# Designing a minibinder against a WXG100 family protein

The surface covered by the binder is largely helical, with some adjoining loop, and mixes tryptophans with charged and polar side chains. It belongs to a WXG100 family type VII secretion target. All structures and outcomes described here were computed, and none was tested experimentally.

The target sequence was: MESELSDVRDELIELQQATDEAHAELTRLQEELGDAAQWTEEQHVTWRDAWEDAREPWWLLDTALEHYSDTIGLDRDELEAMVQKAAGHVPPPVED

The starting binder, of 87 residues, was: SEEEEREKLEKKLKNFKDELDWVKKDRKEFVERAEERIEEIEESGGPSAERRIANVREFMKEFINWEEEYEEALEEEIEEVEEALAQ

Folding the sequences together gives this model.
């Protein structure tokens, strides 16, 4: 039981890290490449590929969080918070 | 030469317009997928439905903000190229 939860947690942490790394790659590319108007054709393709790559890990993470919270009976929000903390995720600014 | 410069500007303009079309299409498809997910969560319900919907909306906001910045940059450069070609 504890081992199964630990395995689920590790898989979710990997997904969270992949999502965060893809987001960081987009940010890095935006800073590296500068103004989009000055990009070469190759740079546009590079950014588009990174953009497309960044979407899928998030969808996979969302689906996995829902699946495992349902399967284990653990609160989705508690699972997500635990995964984010373990992955080193920096949450967006709190609005309220 | 002016001819070479104009040809470069026209190709640049086409590339920017093509990329702008891609961004608009991609955003529409992304929003549709996210809204479908929200509807699925609403239909299934459950104790964390509101938080899960908020998570989808936060995800949408982040990616839409990136596309909006890219779109604005493309539109500004399209305007600059069109002004240059009009001279």
């Amino acid at each position: 039981m504890e081992s199964e939860l630990s395995d689920v947690r590790d898989e979710l942490i990997e997904l969270q890290q992949a999502t965060d790394e893809a987001h960081a790659e987009l940010t890095r590319l935006q800073e590296e490449l500068g103004d989009a108007a000055q990009w070469t054709e190759e740079q546009h393709v590079t950014w588009r590929d990174a953009w497309e790559d960044a979407r899928e890990p998030w969808w996979l993470l969302d689906t996995a969080l829902e699946h495992y919270s349902d399967t284990i009976g653990l609160d989705r929000d508690e699972l997500e918070a635990m995964v984010q903390k373990a992955a080193g995720h920096v949450p967006p600014p709190v609005e309220d | 030469s002016e001819e070479e410069e104009r040809e470069k500007l026209e190709k640049k303009l086409k590339n920017f317009k093509d990329e702008l079309d891609w961004v608009k299409k991609d955003r529409k498809e992304f929003v549709e997928r996210a809204e479908e997910r929200i509807e699925e969560i609403e239909e299934s319900g459950g104790p964390s439905a509101e938080r899960r919907i908020a998570n989808v909306r936060e995800f949408m906001k982040e990616f839409i903000n990136w596309e909006e910045e890219y779109e604005e940059a493309l539109e500004e450069e399209i305007e600059e190229v069109e002004e240059a070609l009009a001279q």

A script chose the substitutions, and each design was built on and compared with the best so far, termed the baseline.

## Arginines on the binder's two helices

The first design, R51S, altered the binder's second helix. No contacts could be assigned to Arg51, because the starting binder had no reliable placement on the target. The predicted interface was about equal to the baseline's. The placement remained uncertain, and the substitution was dropped.

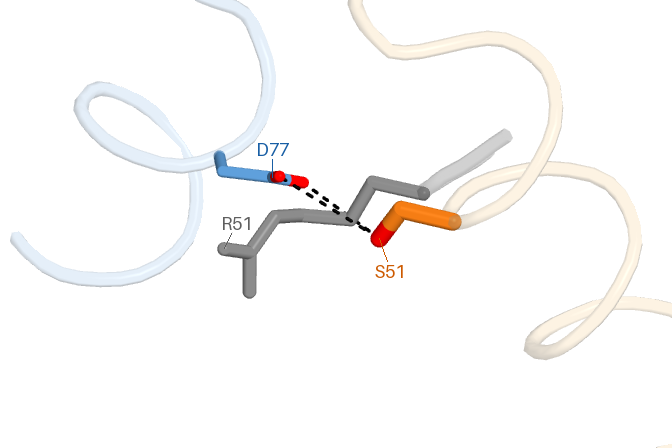
R51S beside target Asp77, with the old side chain in gray, the new one in orange and target residues in blue. These views use one predicted model apiece and draw its polar contacts as dashes; the discussion ignores those that don't recur across predictions.

R33E reversed a charge on the first helix, where Arg33 likewise had no assignable partners. Predicted affinity came out roughly even. With the binding mode still unresolved, no chemical explanation was possible, and the starting sequence remained the baseline.

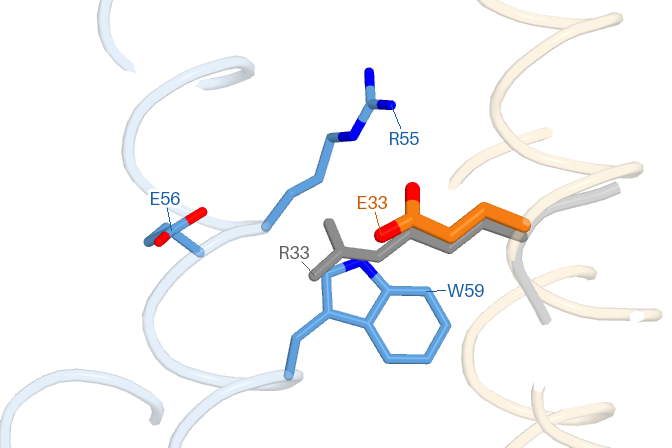
R33E with target Arg55, Glu56 and Trp59.

## The face around target Trp51 and Trp59

F63M replaced a second-helix phenylalanine whose contacts were also undefined. This design outperformed the baseline in predicted binding and was carried forward. The binder now had a credible placement, with Met63 lying against target Trp51, Ala54 and Arg55 and forming a backbone hydrogen bond to Trp51. A flexible methionine may have fitted this surface more readily than a rigid ring.

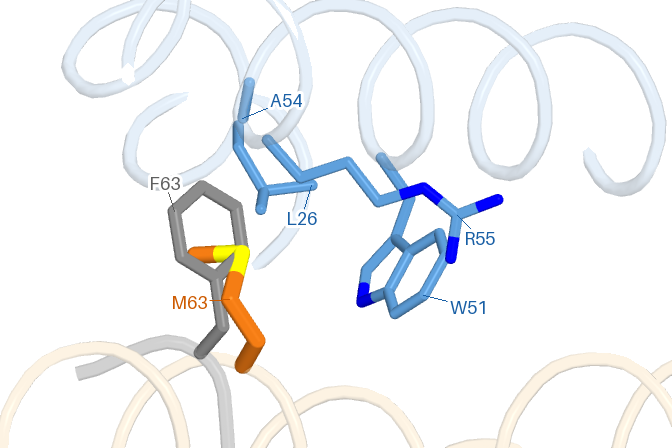
F63M with target Leu26, Trp51, Ala54 and Arg55.

One turn further along, E67A shortened a glutamate that rested on target Trp51. The substitution appeared to leave predicted affinity higher, and it joined the baseline. Ala67 kept the contact, while binder Trp22 and Val23 gained packing against target Trp47. A small, uncharged side chain probably let both helices settle around the tryptophans.

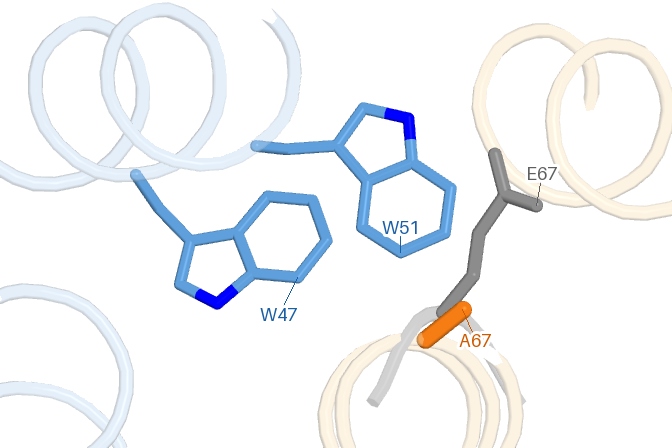
E67A with target Trp47 and Trp51.

R51L removed an arginine that by now formed a salt bridge with target Asp77. The prediction was for worse binding, and the design was discarded. Leu51 scarcely reached the aspartate and could not pair with its charge. The earlier indifference to serine here probably reflected the absence of a settled interface.

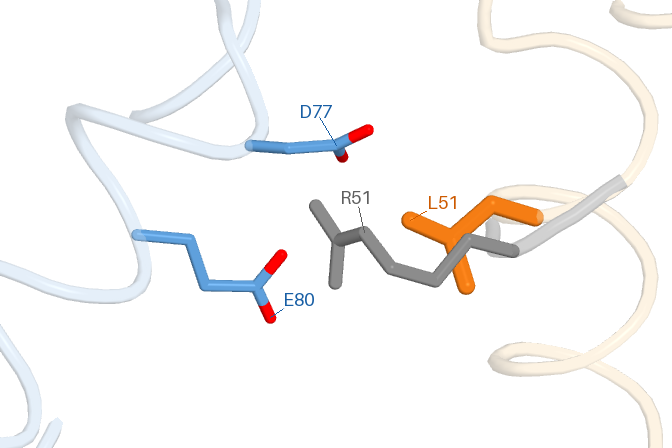
R51L with target Asp77 and Glu80.

F59H altered a second-helix ring that lay against target Arg55, Trp58 and Trp59. The modelled interface was better than that of the baseline, which this design replaced. His59 retained both tryptophans but left Arg55, and binder Glu77 gained a hydrogen bond to the backbone of target Trp39. A smaller, more polar ring may have suited a site bordered by charge.

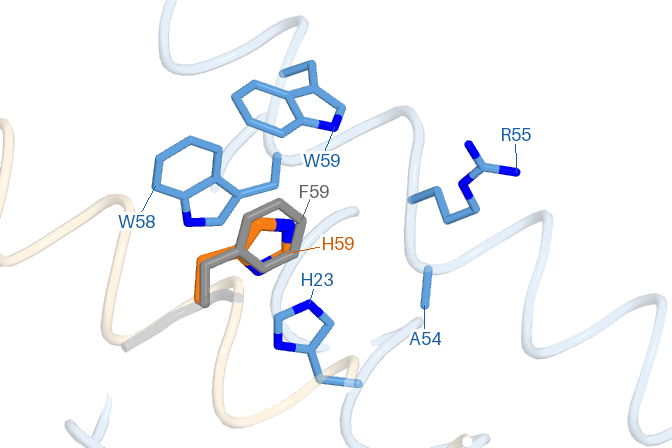
F59H with target His23, Ala54, Arg55, Trp58 and Trp59.

The next design combined V23M, at a first-helix valine touching target Trp47, with A67F, at the alanine on target Trp51. Its predicted affinity fell far behind, and neither substitution was kept. Phe67 still met Trp51, but Met23 had no stable partner and binder Trp22 lost Trp47. Added bulk may have forced the surfaces apart, although the two effects could not be separated.

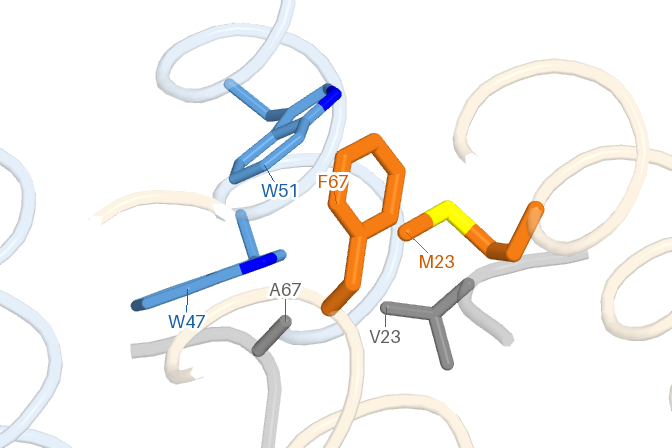
V23M and A67F with target Trp47 and Trp51.

## The patch around target Trp47 and the neighboring helix contacts

Y70R replaced a second-helix tyrosine that packed against target Trp39, His44 and Trp47 and hydrogen-bonded to His44. The design greatly underperformed the baseline in predicted binding and was rejected. Arg70 kept all those partners, yet binder Trp22 and Val23 lost their packing on the target's tryptophans. The tyrosine ring probably supported this aromatic cluster in a way a flexible, charged chain could not.

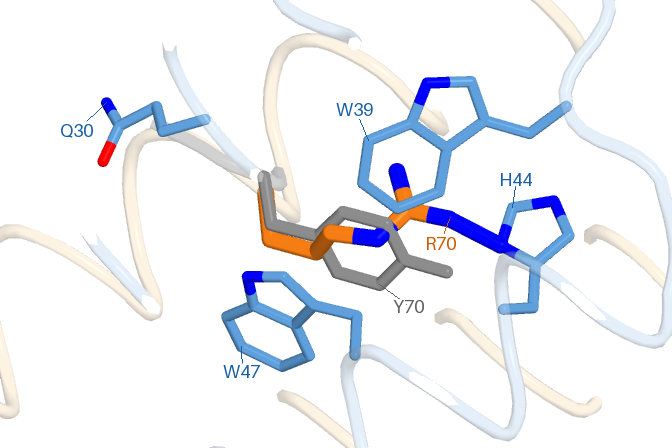
Y70R with target Gln30, Trp39, His44 and Trp47.

D26L was paired with S48D. On the first helix, Asp26 had hydrogen-bonded to target Trp51 and formed a salt bridge with target Arg55, whereas Ser48, in the binder's loop, had no lasting contact. The pair left computed affinity much lower and was abandoned. Leu26 merely packed against Trp51, and Asp48 also made no stable contact. Losing the polar interactions was a plausible cause, but an effect on the loop could not be excluded.

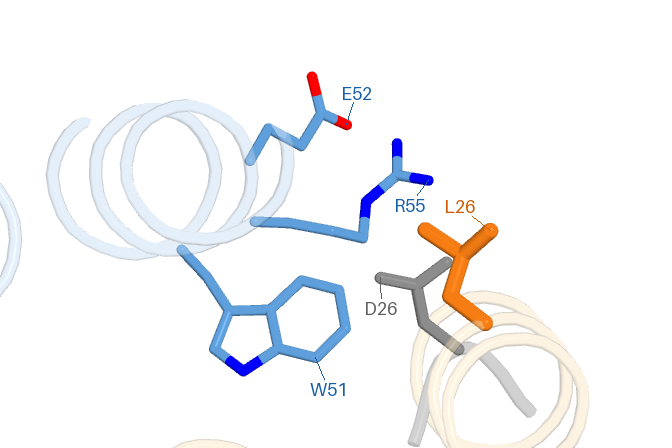
D26L with target Trp51, Glu52 and Arg55.

A67V modestly enlarged the alanine on target Trp51. Worse binding was predicted, so alanine stayed. Val67 reached both Trp47 and Trp51, but binder Trp22 and Val23 lost Trp47. Together with the glutamate and phenylalanine designs, this suggested that extra volume here displaced useful packing by the first helix.

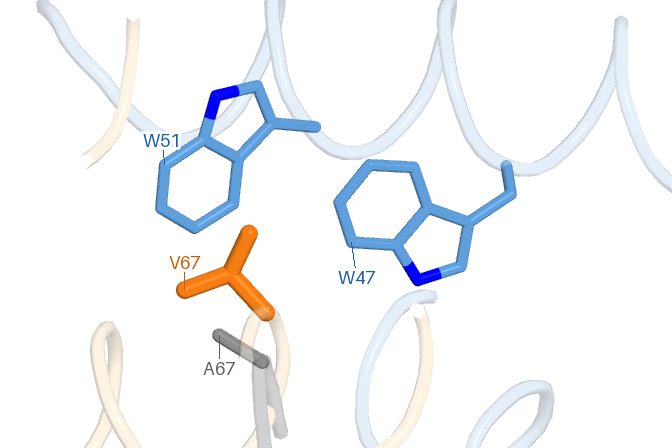
A67V with target Trp47 and Trp51.

M63I and E69D were introduced together on the second helix, where Met63 contacted target Trp51, Ala54 and Arg55 and Glu69 only grazed target Gln30. The predicted interface was far worse than the baseline's, and both were set aside. Asp69 remained peripheral, while Ile63 lost Ala54 and the first helix lost Trp47. Branched isoleucine may have fitted less well than methionine, though it was not tested alone.

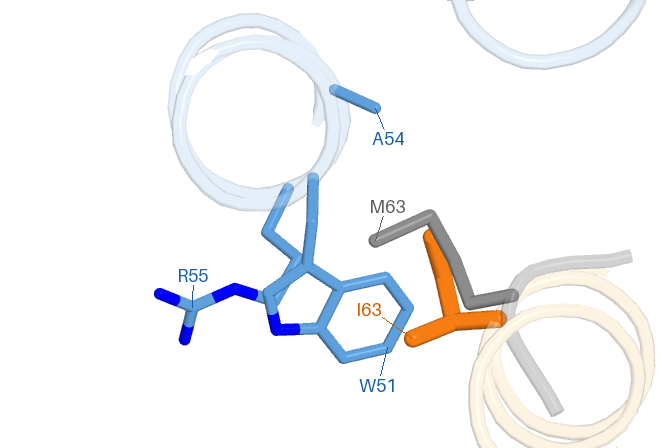
M63I with target Trp51, Ala54 and Arg55.

E69K reversed the charge of that same glutamate at the margin of target Gln30. Predicted affinity came out about even, leaving the baseline unchanged. Lys69 packed against the glutamine without altering other contacts, which suggested that charge mattered little here.

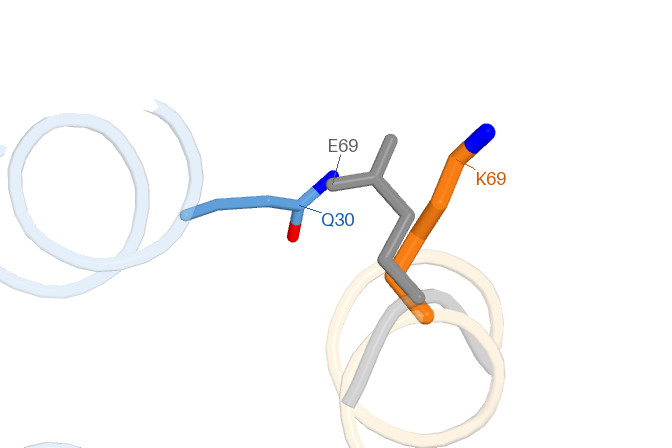
E69K with target Gln30.

Y70Q returned to the tyrosine among target Trp39, His44 and Trp47. This design underperformed the baseline in modelled binding and was not retained. Gln70 preserved the hydrogen bond to His44 but no longer packed against it. Binder Trp22 and Val23 again lost their tryptophan contacts, despite new first-helix contacts with target Glu41. As with arginine, the hydrogen bond seemed insufficient without the ring.

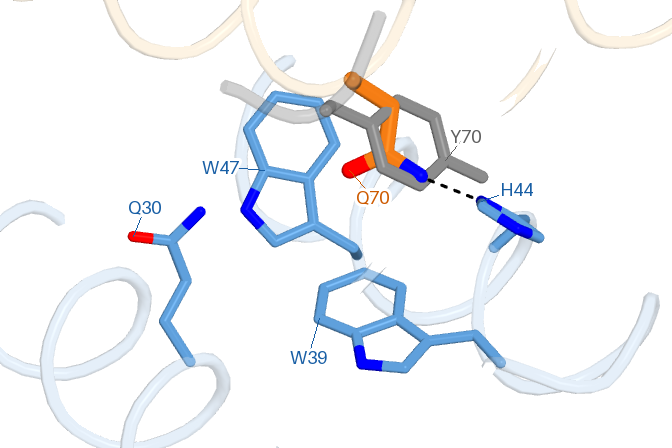
Y70Q with target Gln30, Trp39, His44 and Trp47.

L74D replaced a second-helix leucine that only brushed target His44. It appeared to lower predicted affinity and was dropped. Asp74 was equally marginal, so the contacts did not explain the result. An effect on the binder's own packing was possible.

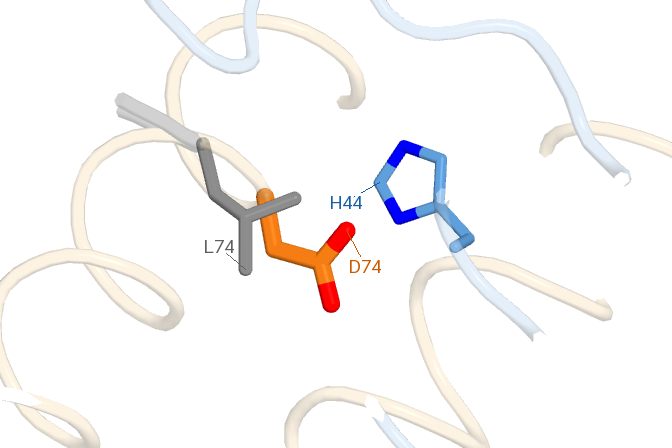
L74D with target His44.

W22Q removed a first-helix tryptophan that lay against target Trp47, Arg48 and Trp51. The prediction was for weaker binding, and the baseline stood. Gln22 kept only Arg48, and binder Asp26 lost its hydrogen bond to Trp51. The broad indole ring was probably needed to span both target tryptophans.

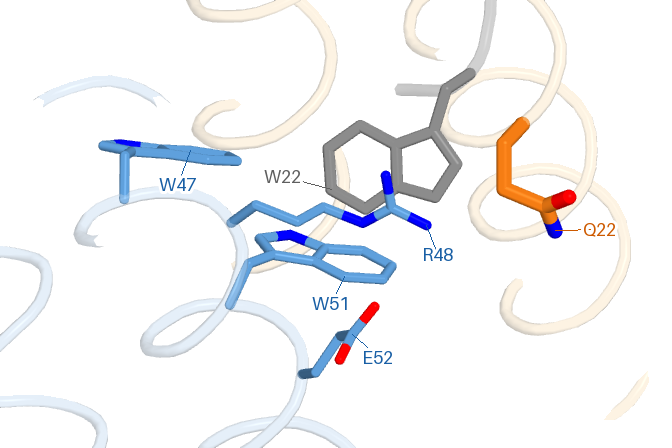
W22Q with target Trp47, Arg48, Trp51 and Glu52.

## The flanks of the tryptophan face

E62H was combined with A67W on the second helix. Glu62 had made only slight contact with target His23 and Pro92, and Ala67 sat on target Trp51. The computed interface was much worse than the baseline's, and the pair was discarded. His62 packed against His23 and Trp67 against Trp51 and Arg55, but binder Trp22 and Val23 again lost Trp47. This was consistent with crowding at position 67, although the histidine may have contributed.

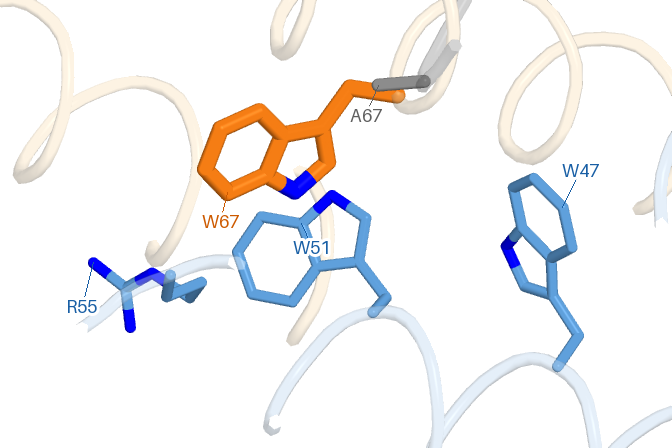
A67W with target Trp47, Trp51 and Arg55.

W22L and W66R replaced a tryptophan on each helix: Trp22, against target Trp47, Arg48 and Trp51, and Trp66, against target His23, Leu26 and Gln30. Predicted affinity came out behind, so neither was adopted. Arg66 lost His23 but hydrogen-bonded to Thr27 and Gln30. Leu22, like glutamine before it, kept only Arg48, and binder Asp26 lost its polar bonds. Losing Trp22 might have sufficed, leaving the effect of W66R uncertain.

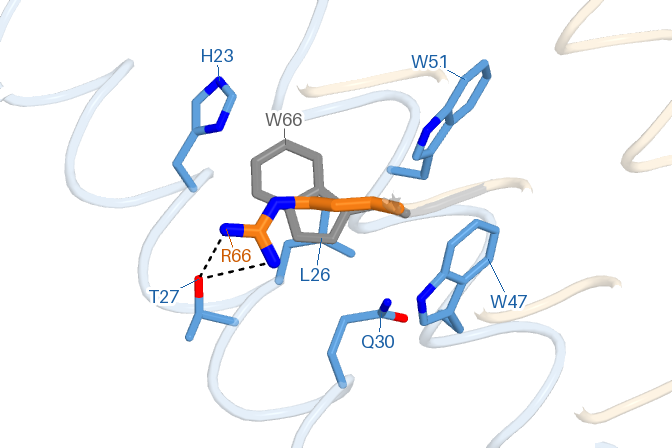
W66R with target His23, Leu26, Thr27, Gln30, Trp47 and Trp51.

F30I, on the first helix, accompanied N55Q, on the second. Phe30 had rested on target Trp59 and Asn55 on target Trp58. The design outperformed the baseline in predicted binding, and both substitutions were kept. Ile30 packed against target Trp51, while Gln55 hydrogen-bonded to target Glu80, which also gained a salt bridge from binder Arg51. Closer central packing and the longer reach of glutamine could each have helped, but neither was isolated.

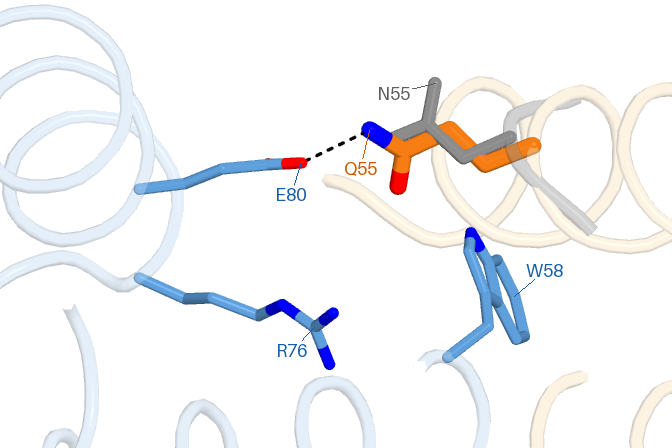
N55Q with target Trp58, Arg76 and Glu80.

## The interface as a whole

The best design carried F30I, N55Q, F59H, F63M and E67A. It had a confidently modelled interface and was predicted to bind far better than the starting binder.

Its sequence was: SEEEEREKLEKKLKNFKDELDWVKKDRKEIVERAEERIEEIEESGGPSAERRIAQVREHMKEMINWAEEYEEALEEEIEEVEEALAQ

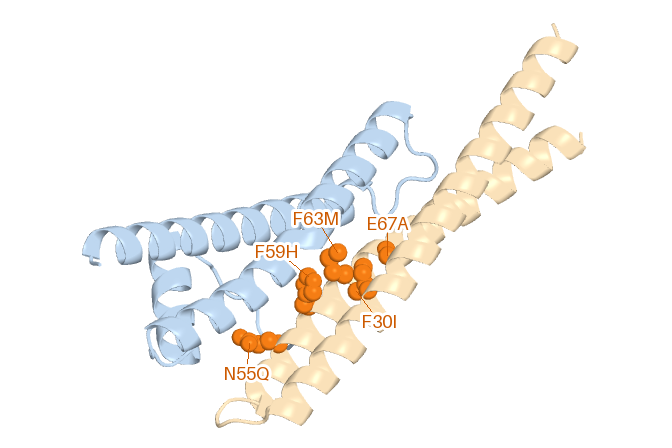
The final complex, with the target in pale blue, the binder in pale orange and side chains that differ from the start as orange spheres.

The predictions favored a binder fitted closely around the target's tryptophans. Binder Trp22 and Tyr70 supplied aromatic rings against target Trp47 and its neighbors. Target Trp51 was best served by flexible Met63 and small Ala67, and target Trp58 and Trp59 by the compact, polar ring of His59. Binder Val23, Ile30 and Trp66 completed the packing, though none was varied alone.

Around this core, the favored design paired opposite charges, with binder Asp26 facing target Arg55 and binder Arg51 facing an acidic patch, where Gln55 added a hydrogen bond to target Glu80. Binder position 69 tolerated either charge. The predictions argued against bulk at binder position 67, loss of the rings at 22 or 70, aspartate at 74, and leucine at 51 or, less certainly, 26. New contacts generally did not compensate for pulling the first helix away from target Trp47.